The target is an ESAT-6-like protein from Nocardiaceae, or possibly one domain of it: MNMSGEPLHVVPEEVTSVGRFAYEIAEQLRSGSTRLDGEVQGLSATWRGSAADSYRSGWDEMHHGAVQVWDALFQMAEKLGVTADTYRTQDSASASALGSLNI

The starting design is a minibinder: MDVKEIMKLIDKILDLVDKVKKGMGPEAFEDLIEYLRLVVAIAKKSGEDADEAEETLKMIEKIMEDQEEFEDKVDEAEDLVKFAKKILKKMN

Computed backbone of the complex, before any changes:
């Protein structure tokens, strides 16, 4: 990164942080939605009737929307420079800094 | 970094979050929980098996817990993209 100040080549820390949080939230949404989908399907074996059908229909629509949310969050993270590889690298750097301070 | 494409993703996420939150109403289980608790109480009073109703109640309780955690993460996503939108507009 140069120090010219005129053209901004430095990505603000806030932008980098947004990318990391978007990646993390996308992973958490995917994991949580997948778990819920399995639990809702399990409930379908014991709960029947028009109320159950209405719940399952609403849940399916919500689940489809949730998939699109985390896909868009992953895309946003990528456009902000954060992928699985770069996210893993950032975690390693943070762990090293904490280790230095402890000893 | 393509700010216009990122802004499109942010607006898409905000629309989708609204739809996701509307689909997650907690009221869906209230009547079912009351019904199942009544079934369990009657079965226990008459000495009959309530295992299926109790298992269903546990499944619903787990779903409600996991759904609350998921709703919290959806709220975090919404807050994040609103923050990102504000930052990116200033970088314009």
């Amino acid at each position: 990164m140069n120090m010219s100040g005129e053209p901004l080549h430095v990505v603000p820390e806030e932008v980098t942080s947004v990318g990391r949080f978007a990646y993390e939230i996308a992973e958490q949404l995917r994991s949580g939605s997948t778990r819920l989908d399995g639990e809702v399907q399990g409930l379908s074996a014991t709960w029947r009737g028009s109320a159950a059908d209405s719940y399952r229909s609403g849940w399916d629509e919500m689940h489809h929307g949730a998939v699109q949310v985390w896909d868009a969050l992953f895309q946003m993270a990528e456009k902000l420079g954060v992928t699985a590889d770069t996210y893993r690298t950032q975690d390693s750097a943070s762990a090293s800094a904490l280790g230095s301070l402890n000893i | 970094m393509d700010v216009k494409e990122i802004m499109k993703l942010i607006d898409k996420i905000l629309d989708l979050v609204d739809k996701v939150k509307k689909g997650m109403g907690p009221e869906a289980f209230e009547d079912l929980i009351e019904y199942l608790r009544l079934v369990v109480a009657i079965a226990k009073k008459s000495g009959e098996d309530a295992d299926e109703a109790e298992e269903t109640l546990k499944m619903i309780e787990k779903i409600m817990e996991d759904q609350e955690e998921f709703e919290d993460k959806v709220d975090e996503a919404e807050d994040l993209v609103k923050f990102a939108k504000k930052i990116l507009k200033k970088m314009n």

All structures here are modeled, so every effect on binding is a prediction rather than a measurement.

Does the binder lose predicted affinity with glycine in place of Ile6, methionine in place of Lys73 and phenylalanine in place of Leu80? Yes, affinity is lost. Glycine gives up packing against target Met76, Lys79 and Leu80, and methionine drops a hydrogen bond to target Gln28. Phenylalanine keeps leucine's contacts with target Val18, Phe21, Ala22 and Ile25 and adds Leu73 and Met76, apparently without making up the difference. The starting design remains the parent sequence, which changes only when a mutant improves on it.

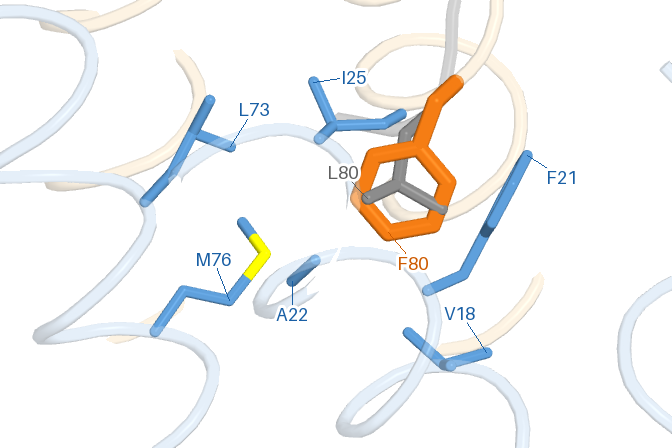
Phenylalanine (orange, new) in place of binder Leu80 (gray, old), with target Val18, Phe21, Ala22 and Ile25 in blue. In every panel, a dashed line is a polar contact in that particular model; some don't hold up in repeat predictions, and the text doesn't count them.

What is the expected outcome of valine in place of Ile6, phenylalanine in place of Leu9 and tyrosine in place of Phe70? Binding is likely comparable to the parent sequence. On the binder's first helix, valine loses target Met76, while phenylalanine keeps all of leucine's partners. On the third, tyrosine preserves the ring's packing and hydrogen bonds to the backbone of target Leu29, with no net benefit to this mutant.

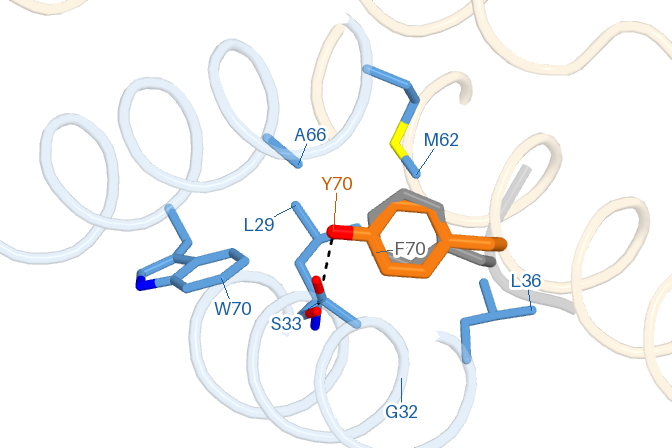
Tyrosine in place of binder Phe70, near target Leu29, Ser33, Leu36 and Ala66.

Is it true that predicted binding suffers with alanine in place of Leu9 and tyrosine in place of Leu80? True, the mutant binds far less well. Alanine cannot reach target Ala72, Gln75, Met76 or Lys79, all of which Leu9 touches. Tyrosine loses target Val18 and Ala22, perhaps because a long ring with a polar tip suits this nonpolar patch poorly.

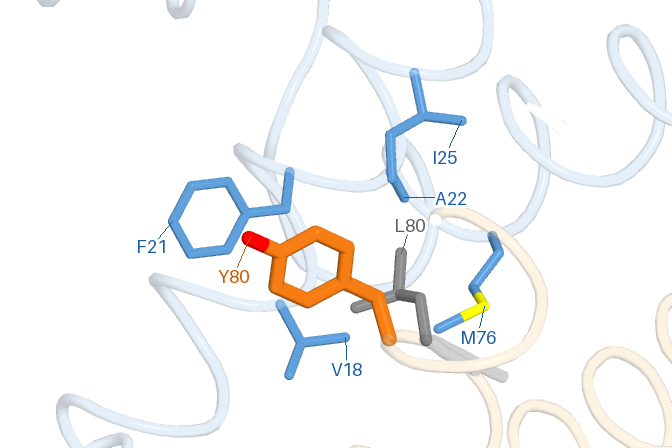
Tyrosine in place of binder Leu80, near target Val18, Phe21, Ala22 and Ile25.

Which is predicted to bind more strongly, the parent sequence or a mutant with leucine in place of Val20 and glutamate in place of Lys62? Neither; they look equivalent. Leucine adds target Ala66 to valine's contacts with Met62 and Gly65. The charge reversal seems merely to trade one repulsion for another, since lysine lies near target Arg35 and glutamate near target Glu39.

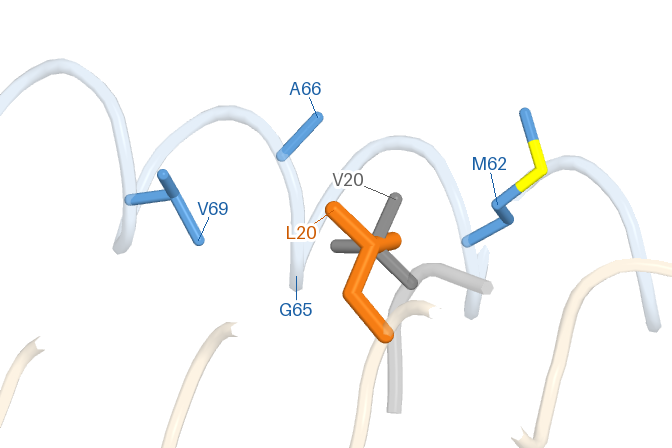
Leucine in place of binder Val20, near target Met62, Gly65 and Ala66.

Is the modeled complex less stable with isoleucine in place of Val20 and alanine in place of Met24? No, it becomes more stable. Isoleucine keeps target Met62 and Gly65, while alanine, on the second helix, leaves target Met62 for Tyr55 and Gly58. Binder Gln67 also gains a hydrogen bond to target Tyr55. The smaller side chain may let the helix settle closer, though neither mutation is tested alone. This mutant becomes the parent sequence.

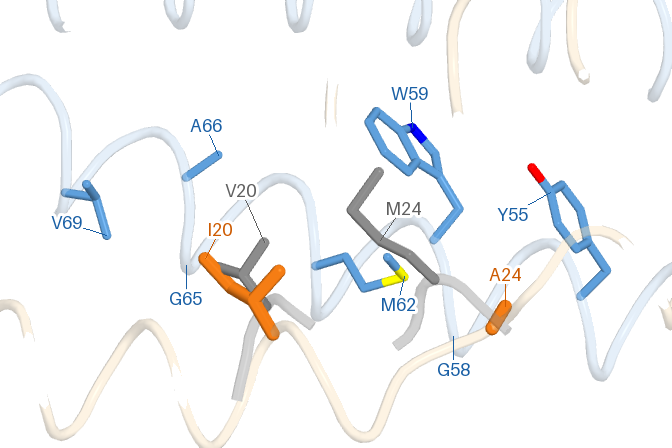
Isoleucine and alanine in place of binder Val20 and Met24, near target Tyr55, Gly58, Met62 and Gly65.

Does predicted affinity fall with leucine in place of Glu5, glutamate in place of Leu9 and leucine in place of Ile60? Yes, it falls. The two new leucines keep their predecessors' contacts, with target Lys79 and Leu43 respectively. Glu9 forms a salt bridge with target Lys79 but loses Ala72 and Met76, and an exposed ion pair may be poor compensation for nonpolar packing.

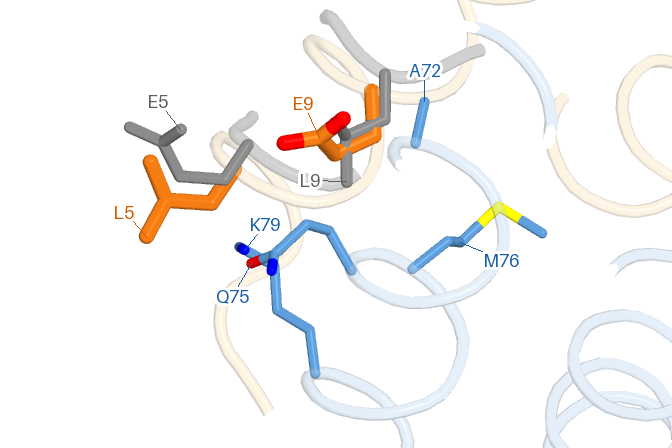
Glutamate and leucine in place of binder Leu9 and Glu5, near target Ala72, Gln75, Met76 and Lys79.

What should we expect from valine in place of Glu69 and leucine in place of Ile87? Binding likely matches the parent sequence. Valine gives up a salt bridge with target Arg35, while leucine keeps target Glu14 and adds Val15. The two effects may cancel, or both may be small.

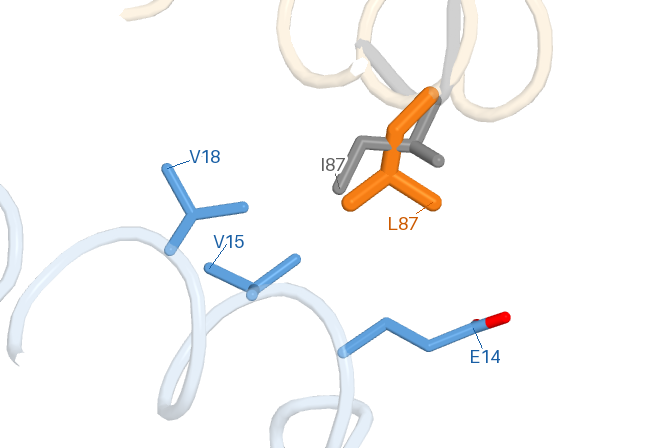
Leucine in place of binder Ile87, near target Glu14, Val15 and Val18.

True or false: is binding predicted to weaken with methionine in place of Gln67 and alanine in place of Leu80? True, and by a large margin. Methionine exchanges the hydrogen bond to target Tyr55 for packing against Trp59. Alanine retains only target Phe21 among leucine's partners, probably leaving the nonpolar patch underfilled.

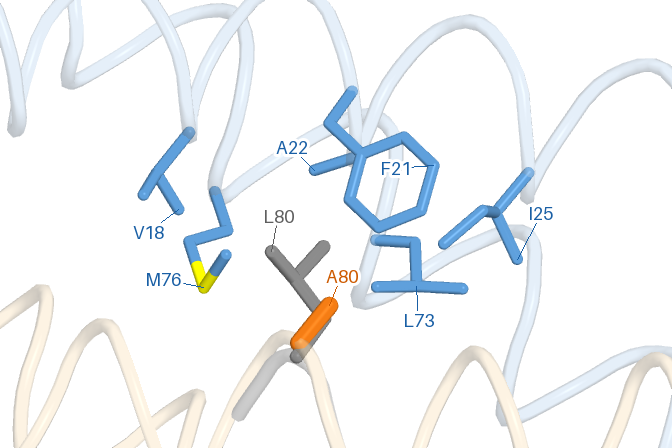
Alanine in place of binder Leu80, near target Val18, Phe21, Ala22 and Ile25.

How does a mutant with glutamate in place of Gly23, methionine in place of Ala77 and tryptophan in place of Leu80 rank against the parent sequence? The parent is predicted to bind far more strongly. Glutamate, in a loop, makes no lasting contact. Methionine reaches target Ile25, Leu29, Val69 and Leu73, a surface alanine only grazes, but tryptophan loses target Val18 and Ala22. Two enlarged side chains so close together may crowd the interface.

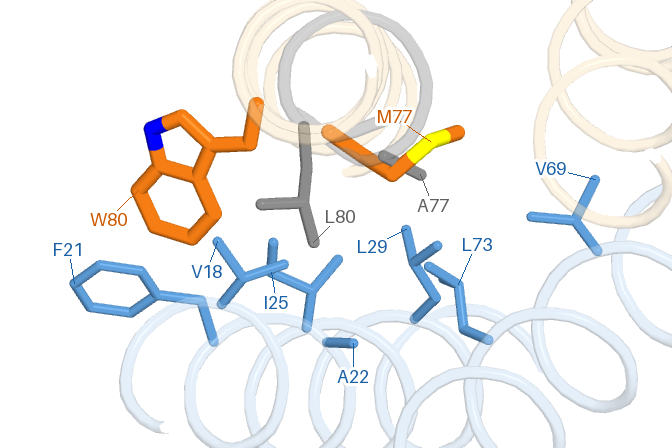
Tryptophan and methionine in place of binder Leu80 and Ala77, near target Phe21, Ile25, Leu29 and Leu73.

Do glutamate in place of Ile13, valine in place of Ala24 and glutamine in place of Leu80 destabilize the predicted association? Yes, severely. The mutant has no reliably modeled binding position, so its contacts are unknown. In the parent sequence, Ile13 lies against target Ala72 and Leu73, and Leu80 covers another nonpolar patch. Burying polar groups at both would plausibly be costly.

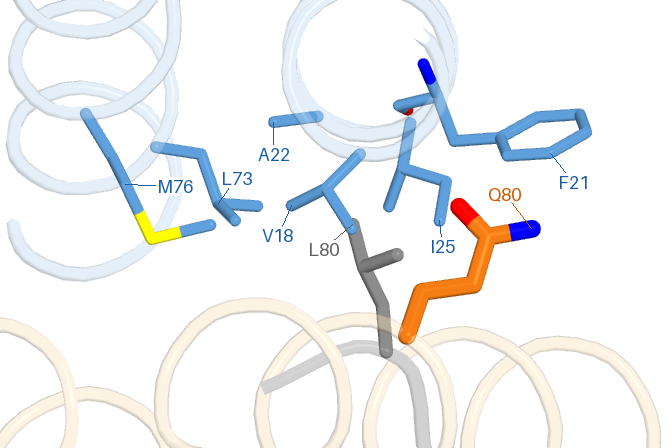
Glutamine in place of binder Leu80, with the mutant laid onto the parent's pose near target Val18, Phe21 and Ile25.

Is predicted affinity lost with proline in place of Gly25 and valine in place of Ile63? No, it is preserved. Proline packs against target Tyr55, Gly58 and Met62, where glycine hardly makes contact, but binder Ala24 and Ala28 lose their hold there. Valine gives up target Val40 and Leu43 and gains Tyr55. The packing seems mostly to be redistributed.

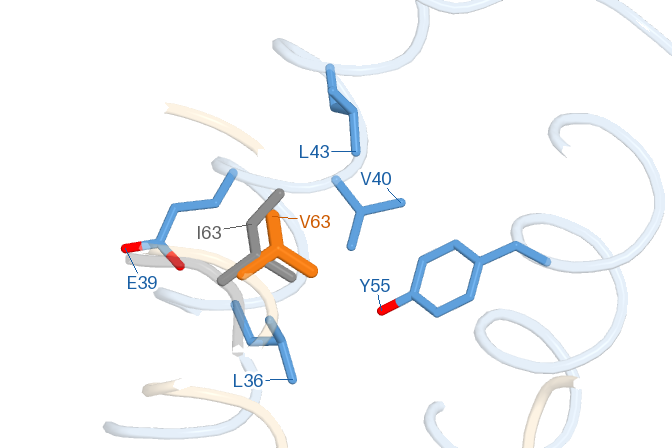
Valine in place of binder Ile63, near target Leu36, Glu39, Val40, Leu43 and Tyr55.

What is the expected effect of glutamine in place of Met1, valine in place of Ile10 and methionine in place of Gln67? Binding is likely impaired. Glutamine loses target Val15 and Leu80, and the shorter valine only brushes target Met76. Methionine again trades the hydrogen bond to target Tyr55 for contact with Trp59. Any of these losses could contribute.

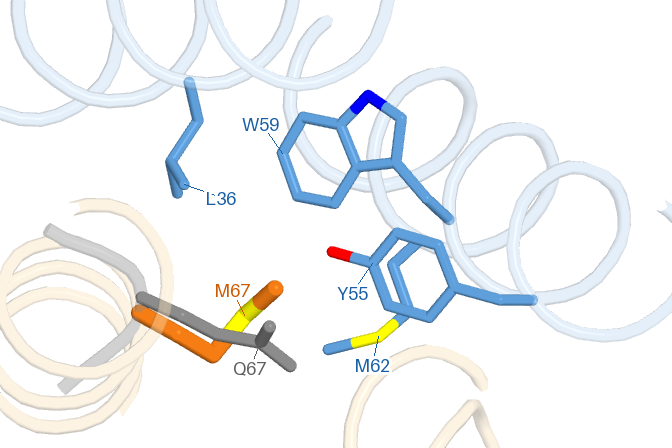
Methionine in place of binder Gln67, near target Leu36, Tyr55 and Trp59.

With alanine in place of Leu9 and proline in place of Glu76, is it true that the binder is predicted to hold less well? True, far less well. Alanine again forfeits the packing around target Met76. Binder Glu76 only skims target Ile25 and Gln28, but proline lacks a backbone NH and may distort the third helix, so the cause could lie with either mutation.

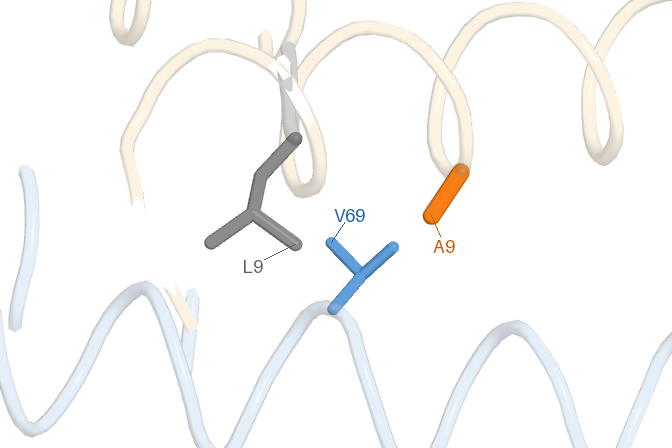
Alanine in place of binder Leu9, with the parent laid onto the mutant's pose and target Val69 drawn.

Which should bind more strongly, the parent sequence or a mutant with isoleucine in place of Leu16, tyrosine in place of Gly23 and leucine in place of Ile33? They look equivalent in the prediction. Isoleucine adds target Gly65 to Gln68 and Val69, and position 33 stays off the interface. Tyrosine reaches target Gly58, Glu61 and Met62, but binder Ala24 loses its packing, which may offset that.

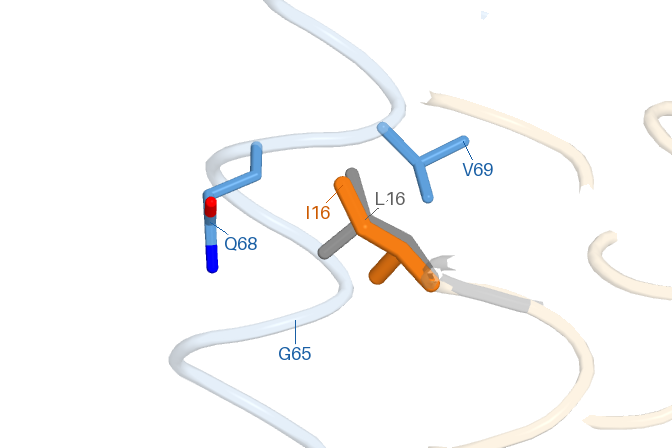
Isoleucine in place of binder Leu16, near target Gly65, Gln68 and Val69.

Does the modeled association weaken with alanine in place of Leu36, arginine in place of Glu52 and lysine in place of Asp72? No, it becomes more stable. None of these positions holds a steady contact before or after, so their contacts cannot explain the gain. The second helix does engage differently: the backbone of binder Ala24 hydrogen bonds to target Glu61, and binder Asp31 to target Ser54, as some packing is lost. Altered internal packing or the more positive charge might be responsible. This mutant becomes the parent sequence.

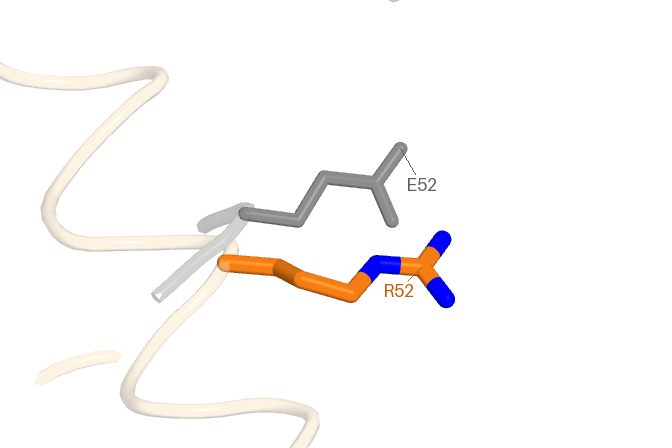
Arginine in place of binder Glu52, with no target residue close enough to draw.

Do alanine in place of Ile60 and arginine in place of Phe83 cost predicted affinity? Yes, they do. Alanine no longer reaches target Leu43, and arginine abandons target Val18 while scarcely touching Glu14, Ser17 and Phe21. Both remove nonpolar packing, and the second helix's two new hydrogen bonds also disappear.

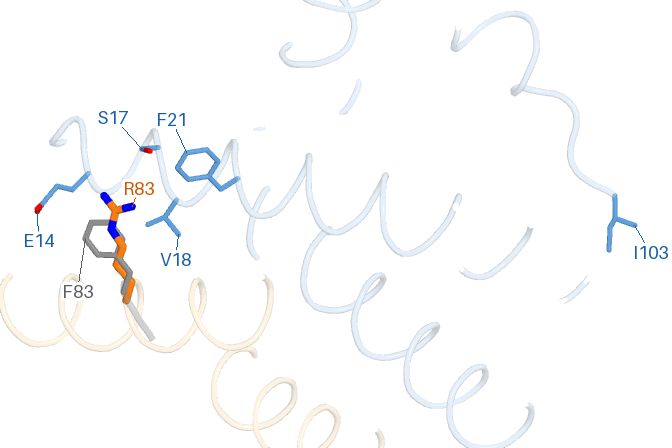
Arginine in place of binder Phe83, near target Glu14, Ser17, Val18 and Phe21.

What outcome is expected from leucine in place of Met1 and isoleucine in place of Leu16? Binding is likely comparable. The terminal leucine makes only glancing contacts where methionine rests against target Leu80, and isoleucine again adds target Gly65. Both positions appear to tolerate a similar nonpolar side chain.

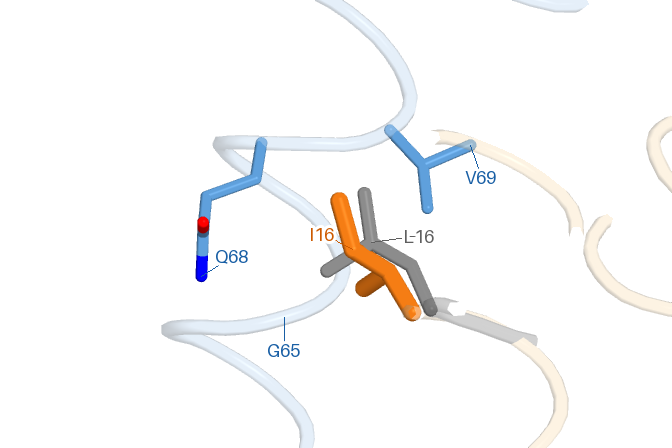
Isoleucine in place of binder Leu16, beside target Gly65, Gln68 and Val69.

Is it true that glutamate in place of Ala28, alanine in place of Tyr35 and alanine in place of Leu80 reduce predicted binding? True, and sharply. Glutamate loses the packing against target Tyr55 and Gly58, a spot that may suit a small side chain. Ala35 still touches target Trp47, while Ala80 again keeps only target Phe21.

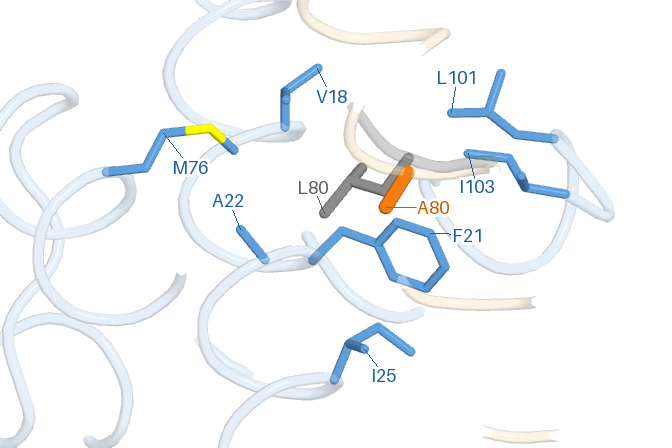
Alanine in place of binder Leu80, beside target Val18, Phe21, Ala22 and Ile25.

How does a mutant with methionine in place of Phe29 and alanine in place of Leu80 compare with the parent sequence? The parent is predicted to bind more strongly. Methionine packs against target Tyr55, which the ring only grazes. Alanine once more loses target Val18, Ala22 and Ile25, and binder Ala84 loses Val18 too, making position 80 the likelier cause.

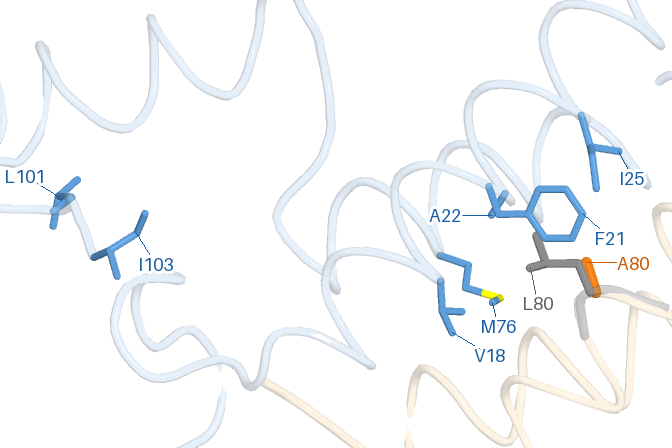
Alanine in place of binder Leu80, with target Val18, Phe21, Ala22, Ile25 and Met76.

The best design, predicted to outperform the start with a confidently modeled interface, carries Ile20, Ala24, Ala36, Arg52 and Lys72: MDVKEIMKLIDKILDLVDKIKKGAGPEAFEDLIEYARLVVAIAKKSGEDADRAEETLKMIEKIMEDQEEFEKKVDEAEDLVKFAKKILKKMN

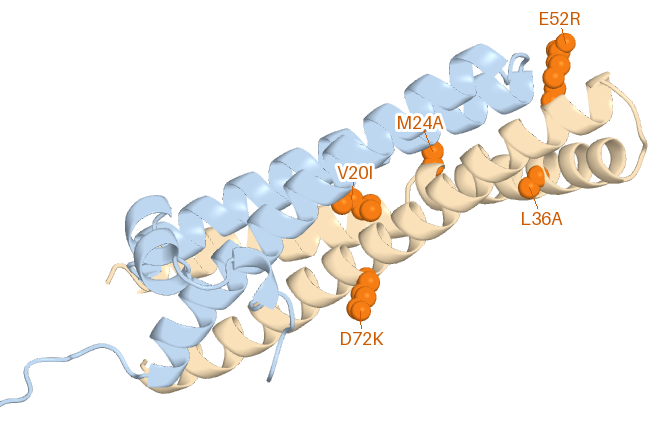
The final complex, with the target pale blue, the binder pale orange and the side chains that differ from the start as orange spheres.

What does this target want from a binder? The predictions favor well-fitted nonpolar side chains along its helices, most clearly leucine at binder position 80 against target Val18, Phe21, Ala22 and Ile25. Every mutant with a smaller, aromatic or polar residue there fares worse, though always alongside other mutations. Position 9 appears to need leucine or phenylalanine near target Met76, supported by binder Ile6, Ile10 and Ile13. An aromatic ring at 70 covers target Leu29 and Leu36, and binder Ile60 and Phe83 seem worth keeping against target Leu43 and Val18.

The predictions also favor isoleucine at 20 paired with alanine at 24, and the combination of Ala36, Arg52 and Lys72 away from the interface. They argue against shrinking the nonpolar anchors, replacing them with charged residues or putting proline in the middle of the third helix. An added hydrogen bond or salt bridge is no assurance of better predicted binding.